The target is a PadR N-terminal domain-containing transcription regulator from the Bacteroidota/Chlorobiota group. Its site is a largely helical surface, with a nonpolar middle bordered by charged and polar side chains.

Target sequence: MYICHMYSSELIKGTLKTIVLNLLKEQGRMYGYEITQRVKELTDEKIQITEGALYPTLHSLEKQGQLKTEKEYIGKRVRKYYSLTEEGKVMADERVNEFADFINTMKFLLDLKGGINNA

Starting minibinder, 67 residues: SNSPANRARREIIEVILALLQIMFRILRERLRRLPDQDGPEARTIRRLMRQIRDFSADLREIYRALQ

Predicted structure:
Amino acid sequence: MYICHMYSSELIKGTLKTIVLNLLKEQGRMYGYEITQRVKELTDEKIQITEGALYPTLHSLEKQGQLKTEKEYIGKRVRKYYSLTEEGKVMADERVNEFADFINTMKFLLDLKGGINNA
Amino acid sequence: SNSPANRARREIIEVILALLQIMFRILRERLRRLPDQDGPEARTIRRLMRQIRDFSADLREIYRALQ
């Protein structure tokens, strides 16, 4: 798990915007910890991202107008919820349609690492 | 064999498989909720789910060969 995290962070980062947008489209609103737990659940605990690793993606999407936030008070605690804007809903769909390109990129990288360099 | 290069390749494949799994499960939920199961969005989702399934199968075979 730890070694996988060291080499795979670029792959996770490359898909994380797509994952976040589509989780929010499916579930409505979520707070940061909830997103990390859903990723963990949907990968059968194979991917465990921290809130710290997630926050740059959330900030980027919010800055770009694809997420909006609201604060809710749970007793004395403040919880920040993220949800999609209308622009975010469009982007979620666009990134799903482009996921085939991610697959082709991964096939290319595997040919470089699995076939070409072993010859 | 269990060379460092092969261990690294196996670990990268594990991550790719997990990313494929999360996208497949998201697409399956979205497909289930679509009102028109025979419309163009449903057909696009099913095509992508098939691509994910087929690539995942290829990756599992490569993974096994690196044992």
């Amino acid at each position: 798990m730890y070694i996988c995290h060291m080499y795979s962070s670029e792959l996770i980062k490359g898909t994380l915007k797509t994952i976040v947008l589509n989780l929010l489209k499916e579930q409505g609103r979520m707070y940061g910890y909830e997103i990390t737990q859903r990723v963990k659940e949907l990968t059968d605990e194979k991917i465990q991202i921290t809130e710290g690793a997630l926050y740059p993606t959330l900030h980027s999407l919010e800055k770009q107008g694809q997420l909006k936030t609201e604060k809710e008070y749970i007793g004395k605690r403040v919880r920040k919820y993220y949800s999609l804007t209308e622009e975010g809903k469009v982007m979620a769909d666009e990134r799903v349609n482009e996921f085939a390109d991610f697959i082709n990129t991964m096939k290319f990288l595997l040919d470089l690492k699995g076939g070409i360099n072993n010859a | 064999s269990n060379s460092p290069a092969n261990r690294a390749r196996r670990e990268i494949i594990e991550v790719i498989l997990a990313l494929l799994q999360i996208m497949f499960r998201i697409l399956r939920e979205r497909l289930r909720r679509l009102p028109d199961q025979d419309g163009p969005e449903a057909r696009t989702i099913r095509r992508l789910m098939r691509q994910i399934r087929d690539f995942s199968a290829d990756l599992r075979e490569i993974y096994r060969a690196l044992q």

Every complex described here is a computer model, so contacts and outcomes alike are predicted rather than measured. Two binder helices meet the target. Each step mutates the baseline, the best design so far, and is compared with it.

## Step 1: Positions 26 and 51

Mutating isoleucine 26 to leucine and glutamine 51 to lysine leaves predicted binding about level. On the first helix, Leu26 keeps the target's Leu23 and trades Asn22 for Leu42; on the second, Lys51 rests against the target's Ala100. Neither mutation is kept.

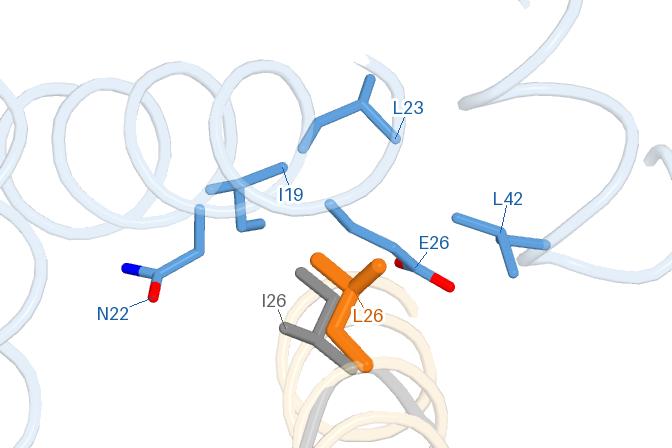
Isoleucine 26 (gray) to leucine (orange), with target Asn22, Leu23 and Leu42 in blue. In every panel, a dashed line is a polar contact in that particular model; the text follows the consensus of the predictions, so the two can differ.

## Step 2: Positions 51 and 55

Glutamine 51 to lysine with phenylalanine 55 to leucine comes out ahead in the prediction. Lys51 hydrogen-bonds to the target's Asn97, while Leu55 keeps Ile103 and exchanges Met106, Lys107 and Leu110 for Ala100 and Asn104. The smaller side chain may make room for binder Arg9 and Ile12, which now reach target Leu110. Both mutations enter the baseline.

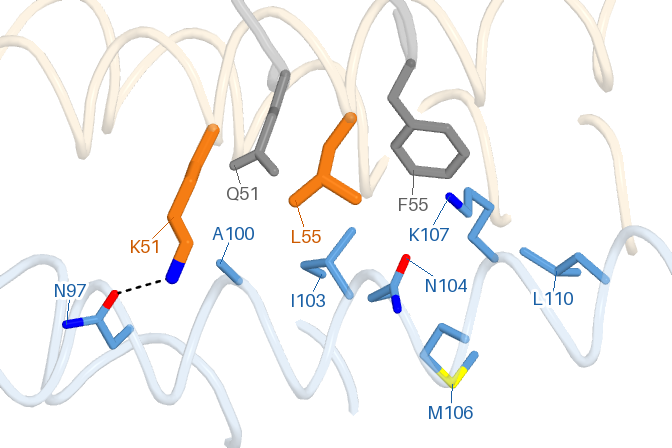
Phenylalanine 55 to leucine and glutamine 51 to lysine, near target Asn97, Ile103 and Leu110.

## Step 3: Positions 19 and 51

Changing leucine 19 to glutamate and lysine 51 to glutamine is predicted to diminish binding sharply. Position 19 loses the target's Leu11, Ile47 and Phe99, and position 51 loses its hydrogen bond. Burying a charge among nonpolar residues is probably costly, though the two effects cannot be separated.

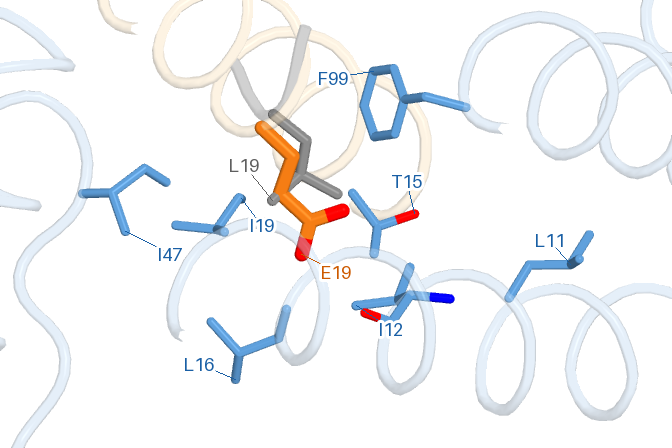
Leucine 19 to glutamate, among target Leu11, Thr15, Ile47 and Phe99.

## Step 4: Position 9

With arginine 9 mutated to methionine, the design is expected to be a much weaker binder. Arg9, early in the first helix, lies against the target's Leu110, whereas methionine only grazes Lys113. Binder Ile12 also loses Leu110, suggesting that this end of the interface loosens.

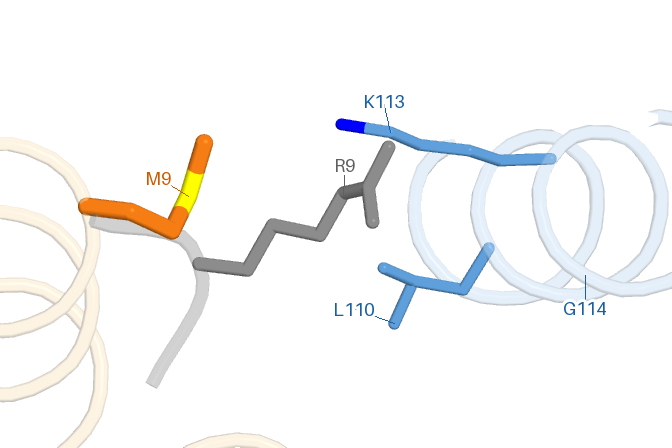
Arginine 9 to methionine, near target Leu110 and Lys113.

## Step 5: Position 51

Lysine 51 to methionine comes out far behind in the prediction. Methionine touches the target's Ala100 but cannot replace the hydrogen bond to Asn97. The binder shifts, and its Arg9 and Ile12 leave target Leu110, so a polar contact here may help set its orientation.

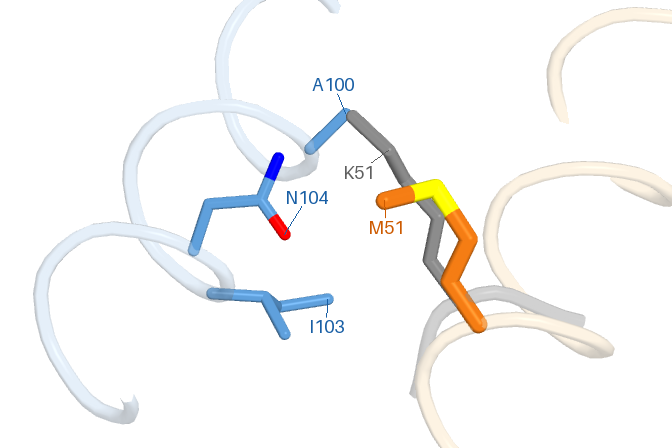
Lysine 51 to methionine, near target Ala100 and Asn104, with the old binder overlaid on the new pose.

## Step 6: Positions 47 and 51

Arginine 47 to serine plus lysine 51 to tyrosine makes little predicted difference. Ser47 gives up only a marginal contact with the target's Asn97. Tyr51 lies against target Ala100 and hydrogen-bonds to Asp101, perhaps replacing one polar link with another. The baseline stands.

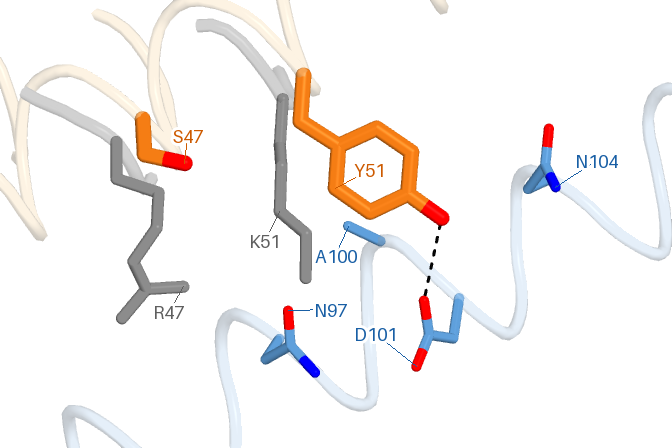
Lysine 51 to tyrosine and arginine 47 to serine, near target Asn97, Ala100 and Asp101.

## Step 7: Position 9

Mutating arginine 9 to leucine is predicted to diminish binding greatly. Leucine finds no lasting partner, and binder Ile12 again loses the target's Leu110. As with methionine, a nonpolar side chain seems a poor substitute for arginine's long stem and charged tip.

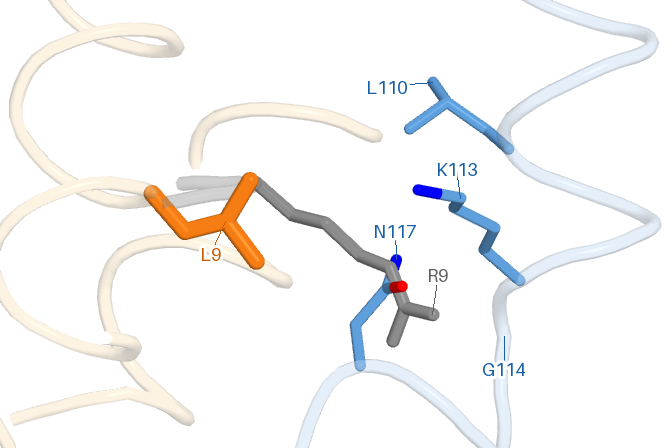
Arginine 9 to leucine, near target Leu110 and Lys113.

## Step 8: Position 27

Leucine 27 to glutamine is predicted to boost binding and is carried forward. A nonpolar contact with the target's Val96 gives way to a hydrogen bond with Asn22. Pairing these amides appears to outweigh the losses: binder Met23 and Arg30 release Asn22, and Lys51 loses its bond to target Asn97.

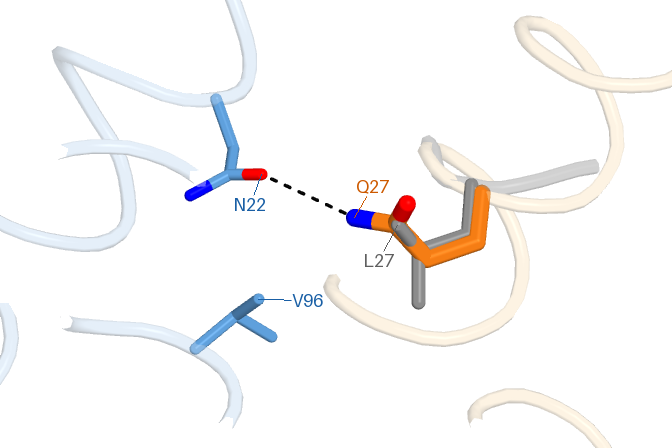
Leucine 27 to glutamine, beside target Asn22 and Val96.

## Step 9: Positions 22 and 29

Together, isoleucine 22 to leucine and glutamate 29 to methionine yield what is expected to be a stronger binder. Leu22 retains the target's Val39, Leu42 and Thr43 and adds Ile19. Met29 removes a negative charge beside the target's Glu26 and reaches Leu42. Fuller packing, reduced repulsion or both could be responsible, and both mutations join the baseline.

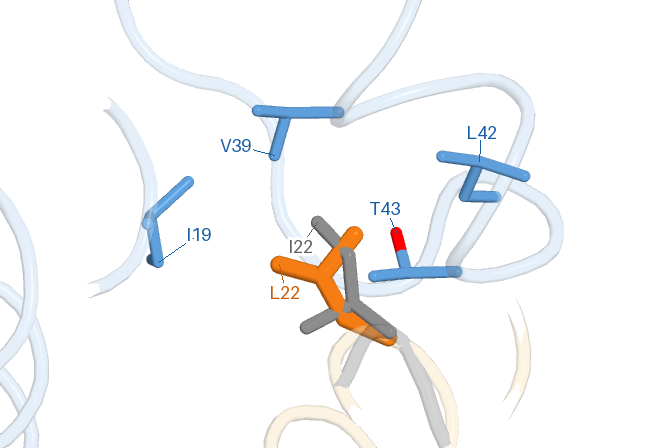
Isoleucine 22 to leucine, among target Ile19, Val39, Leu42 and Thr43.

## Step 10: Position 51

Lysine 51 to arginine comes out about even in the prediction. In the current baseline, lysine touches the target's Ala100 and forms a salt bridge with Asp101. Arginine preserves both interactions, as suits another long, positive side chain. Lysine stays.

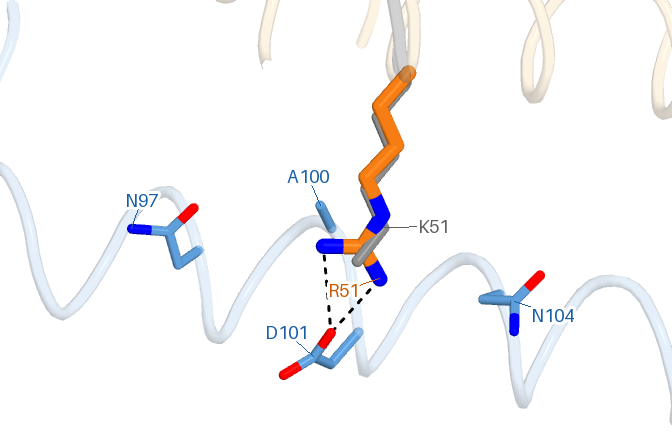
Lysine 51 to arginine, near target Ala100 and Asp101.

## Step 11: Position 19

The prediction puts leucine 19 to phenylalanine far behind. The ring keeps the target's Thr15 and Phe99 but trades Leu11 and Ile47 for Thr18 and Ile19. Binder Gln21 also loses its hydrogen bond to the backbone of target Leu42. This pocket seems to select for shape as well as nonpolar character.

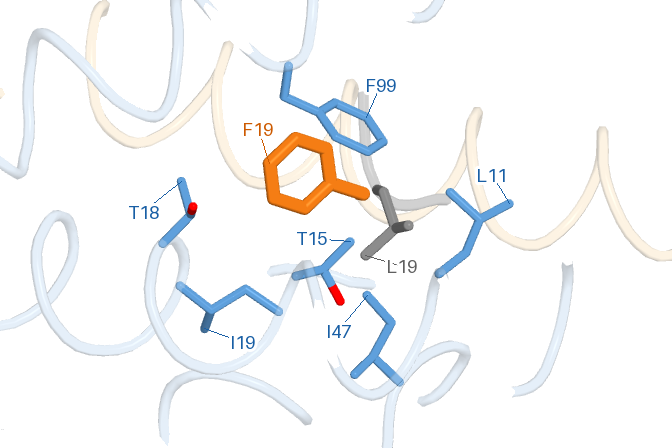
Leucine 19 to phenylalanine, among target Leu11, Thr18, Ile47 and Phe99.

## Step 12: Positions 19 and 23

Combining leucine 19 to phenylalanine with methionine 23 to glutamate is expected to give a far weaker binder. Phe19 loses the target's Leu11, Thr15 and Phe99, while Glu23 gains Asn22 but loses Thr18, Ile19 and Phe99. Charge probably suits this patch poorly, but phenylalanine alone already carries a large penalty.

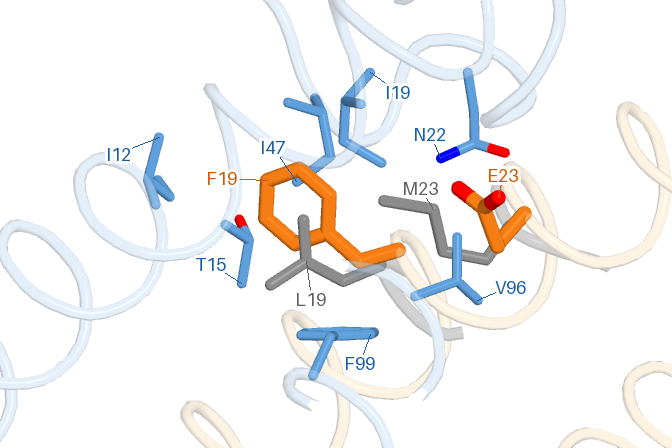
Leucine 19 to phenylalanine and methionine 23 to glutamate, near target Ile19, Asn22 and Phe99.

## Step 13: Position 55

Reverting leucine 55 to phenylalanine is predicted to diminish binding. The ring leaves the target's Ala100 and Asn104 for Met106 and Leu112, and binder Arg9 and Ile12 lose target Leu110. This isolates one mutation from step 2 and supports the idea that leucine leaves room for the first helix.

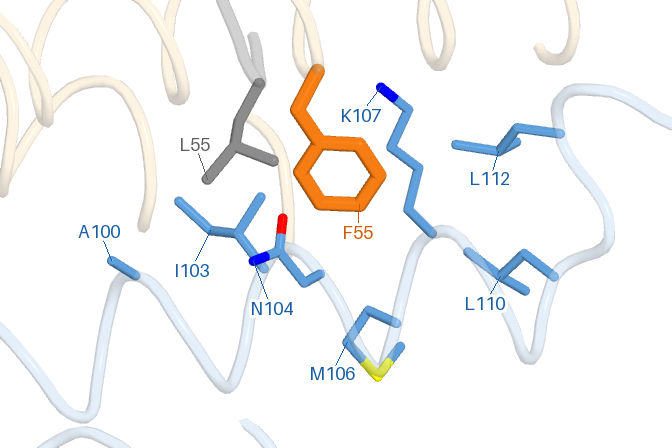
Leucine 55 to phenylalanine, near target Ile103, Met106, Leu110 and Leu112.

## Step 14: Positions 30 and 33

Arginine 30 to proline with arginine 33 to leucine falls far behind in the prediction. In the baseline, these arginines form salt bridges with the target's Asp93 and Glu26, respectively. The variant cannot be placed reliably, so its contacts are unknown. Both charges are gone, and proline may also disrupt the helix.

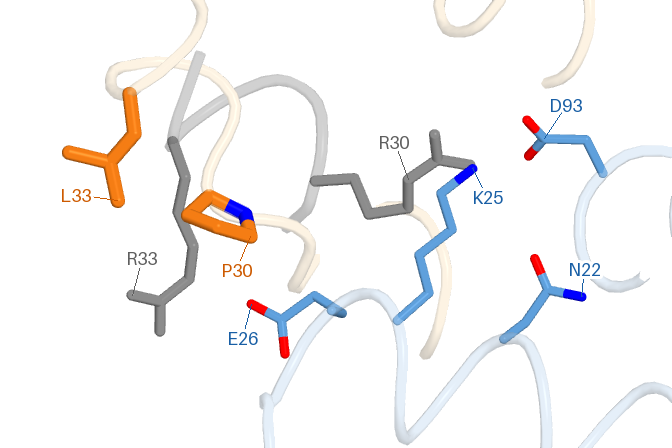
Arginine 30 to proline and arginine 33 to leucine, overlaid on the earlier pose near target Glu26 and Asp93.

## Step 15: Positions 18 and 51

A weaker binder is expected from alanine 18 to phenylalanine with lysine 51 to glutamine. Despite its bulk, Phe18 meets the same target residues as alanine, Lys46 and Ile47. Gln51 forfeits the salt bridge to target Asp101, a plausible cost, although either mutation could contribute.

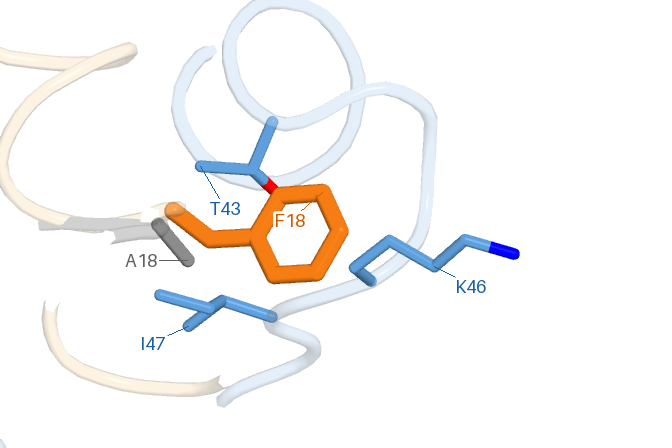
Alanine 18 to phenylalanine, beside target Thr43, Lys46 and Ile47.

## Step 16: Positions 15 and 19

Valine 15 to leucine plus leucine 19 to tyrosine is predicted to diminish binding severely. Leu15 moves from the target's Ile12 to Leu11 and Ile47, while Tyr19 swaps target Leu11 for Ile19. Enlarging two neighbors may crowd the pocket, in keeping with the other aromatic variants at 19.

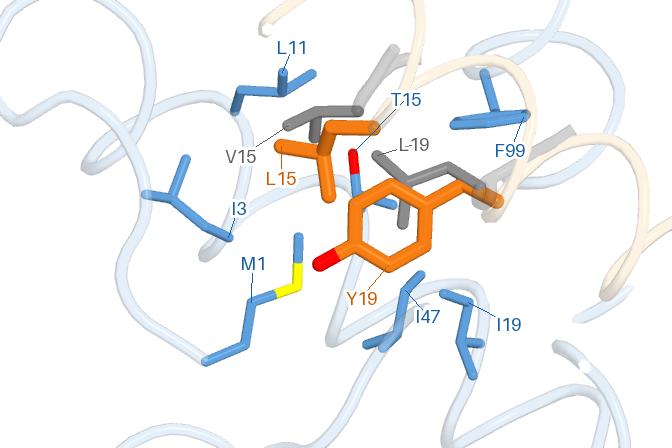
Leucine 19 to tyrosine and valine 15 to leucine, among target Leu11, Ile19, Ile47 and Phe99.

## Step 17: Positions 9 and 23

With arginine 9 to methionine and methionine 23 to tyrosine, the design comes out behind in the prediction. Tyr23 keeps methionine's partners and adds a hydrogen bond to the backbone of target Ile19. Met9 reaches target Leu110 this time, but binder Ile12 still loses it. Step 4 makes position 9 the likelier cause, leaving tyrosine's own effect unresolved.

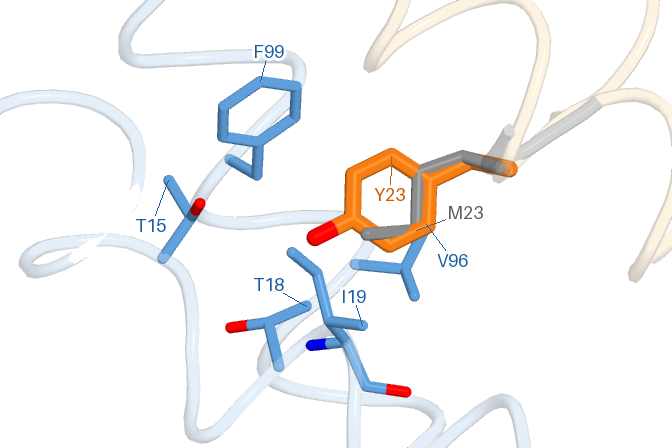
Methionine 23 to tyrosine, among target Thr18, Ile19, Val96 and Phe99.

## Step 18: Position 33

Arginine 33 to glutamine leaves predicted binding essentially unchanged and is not adopted. A hydrogen bond replaces the salt bridge to the target's Glu26, and binder Met29 gains target Arg38. A neutral polar partner appears sufficient here.

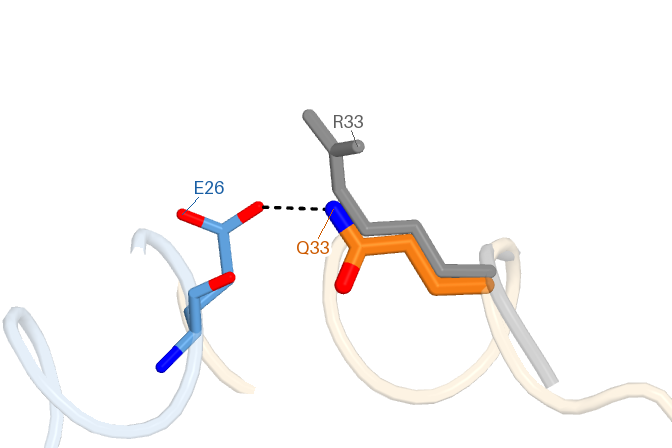
Arginine 33 to glutamine, beside target Glu26.

## The resulting design

The best design is the baseline from step 9, which comes out far ahead of the start in the prediction, with a confidently modelled interface. Its new residues are Leu22, Gln27, Met29, Lys51 and Leu55.

Final sequence: SNSPANRARREIIEVILALLQLMFRIQRMRLRRLPDQDGPEARTIRRLMRKIRDLSADLREIYRALQ

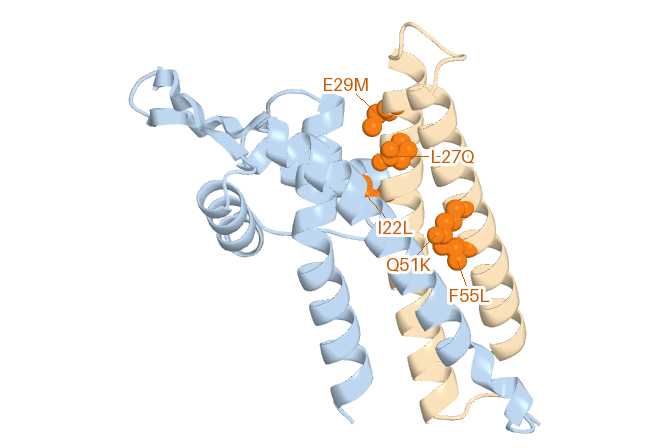
The final complex, with the target pale blue, the binder pale orange and the mutated side chains as orange spheres.

The predictions favor a nonpolar face on the binder's first helix, where Ile16, Leu19, Leu22 and Met23 together cover the target's Leu11, Ile19, Val39, Ile47 and Phe99. Position 19 prefers leucine over the aromatic and acidic replacements tried. At one end, binder Arg9 and a compact Leu55 appear to keep its Ile12 against target Leu110.

Around this core, the models favor matched polar partners: binder Gln27 for target Asn22, Arg30 for Asp93, and arginine or glutamine at 33 for Glu26. Binder Gln21 and Arg25 also engage target Asp44, although neither is varied. Position 51 accepts lysine, arginine and apparently tyrosine, each able to bond with target Asp101. Uncharged Met29 is favored beside target Glu26, though it is tested only alongside Leu22.

The predictions argue against nonpolar replacements at binder position 9, rings or negative charge at 19, methionine at 51, phenylalanine at 55, and proline at 30 combined with leucine at 33.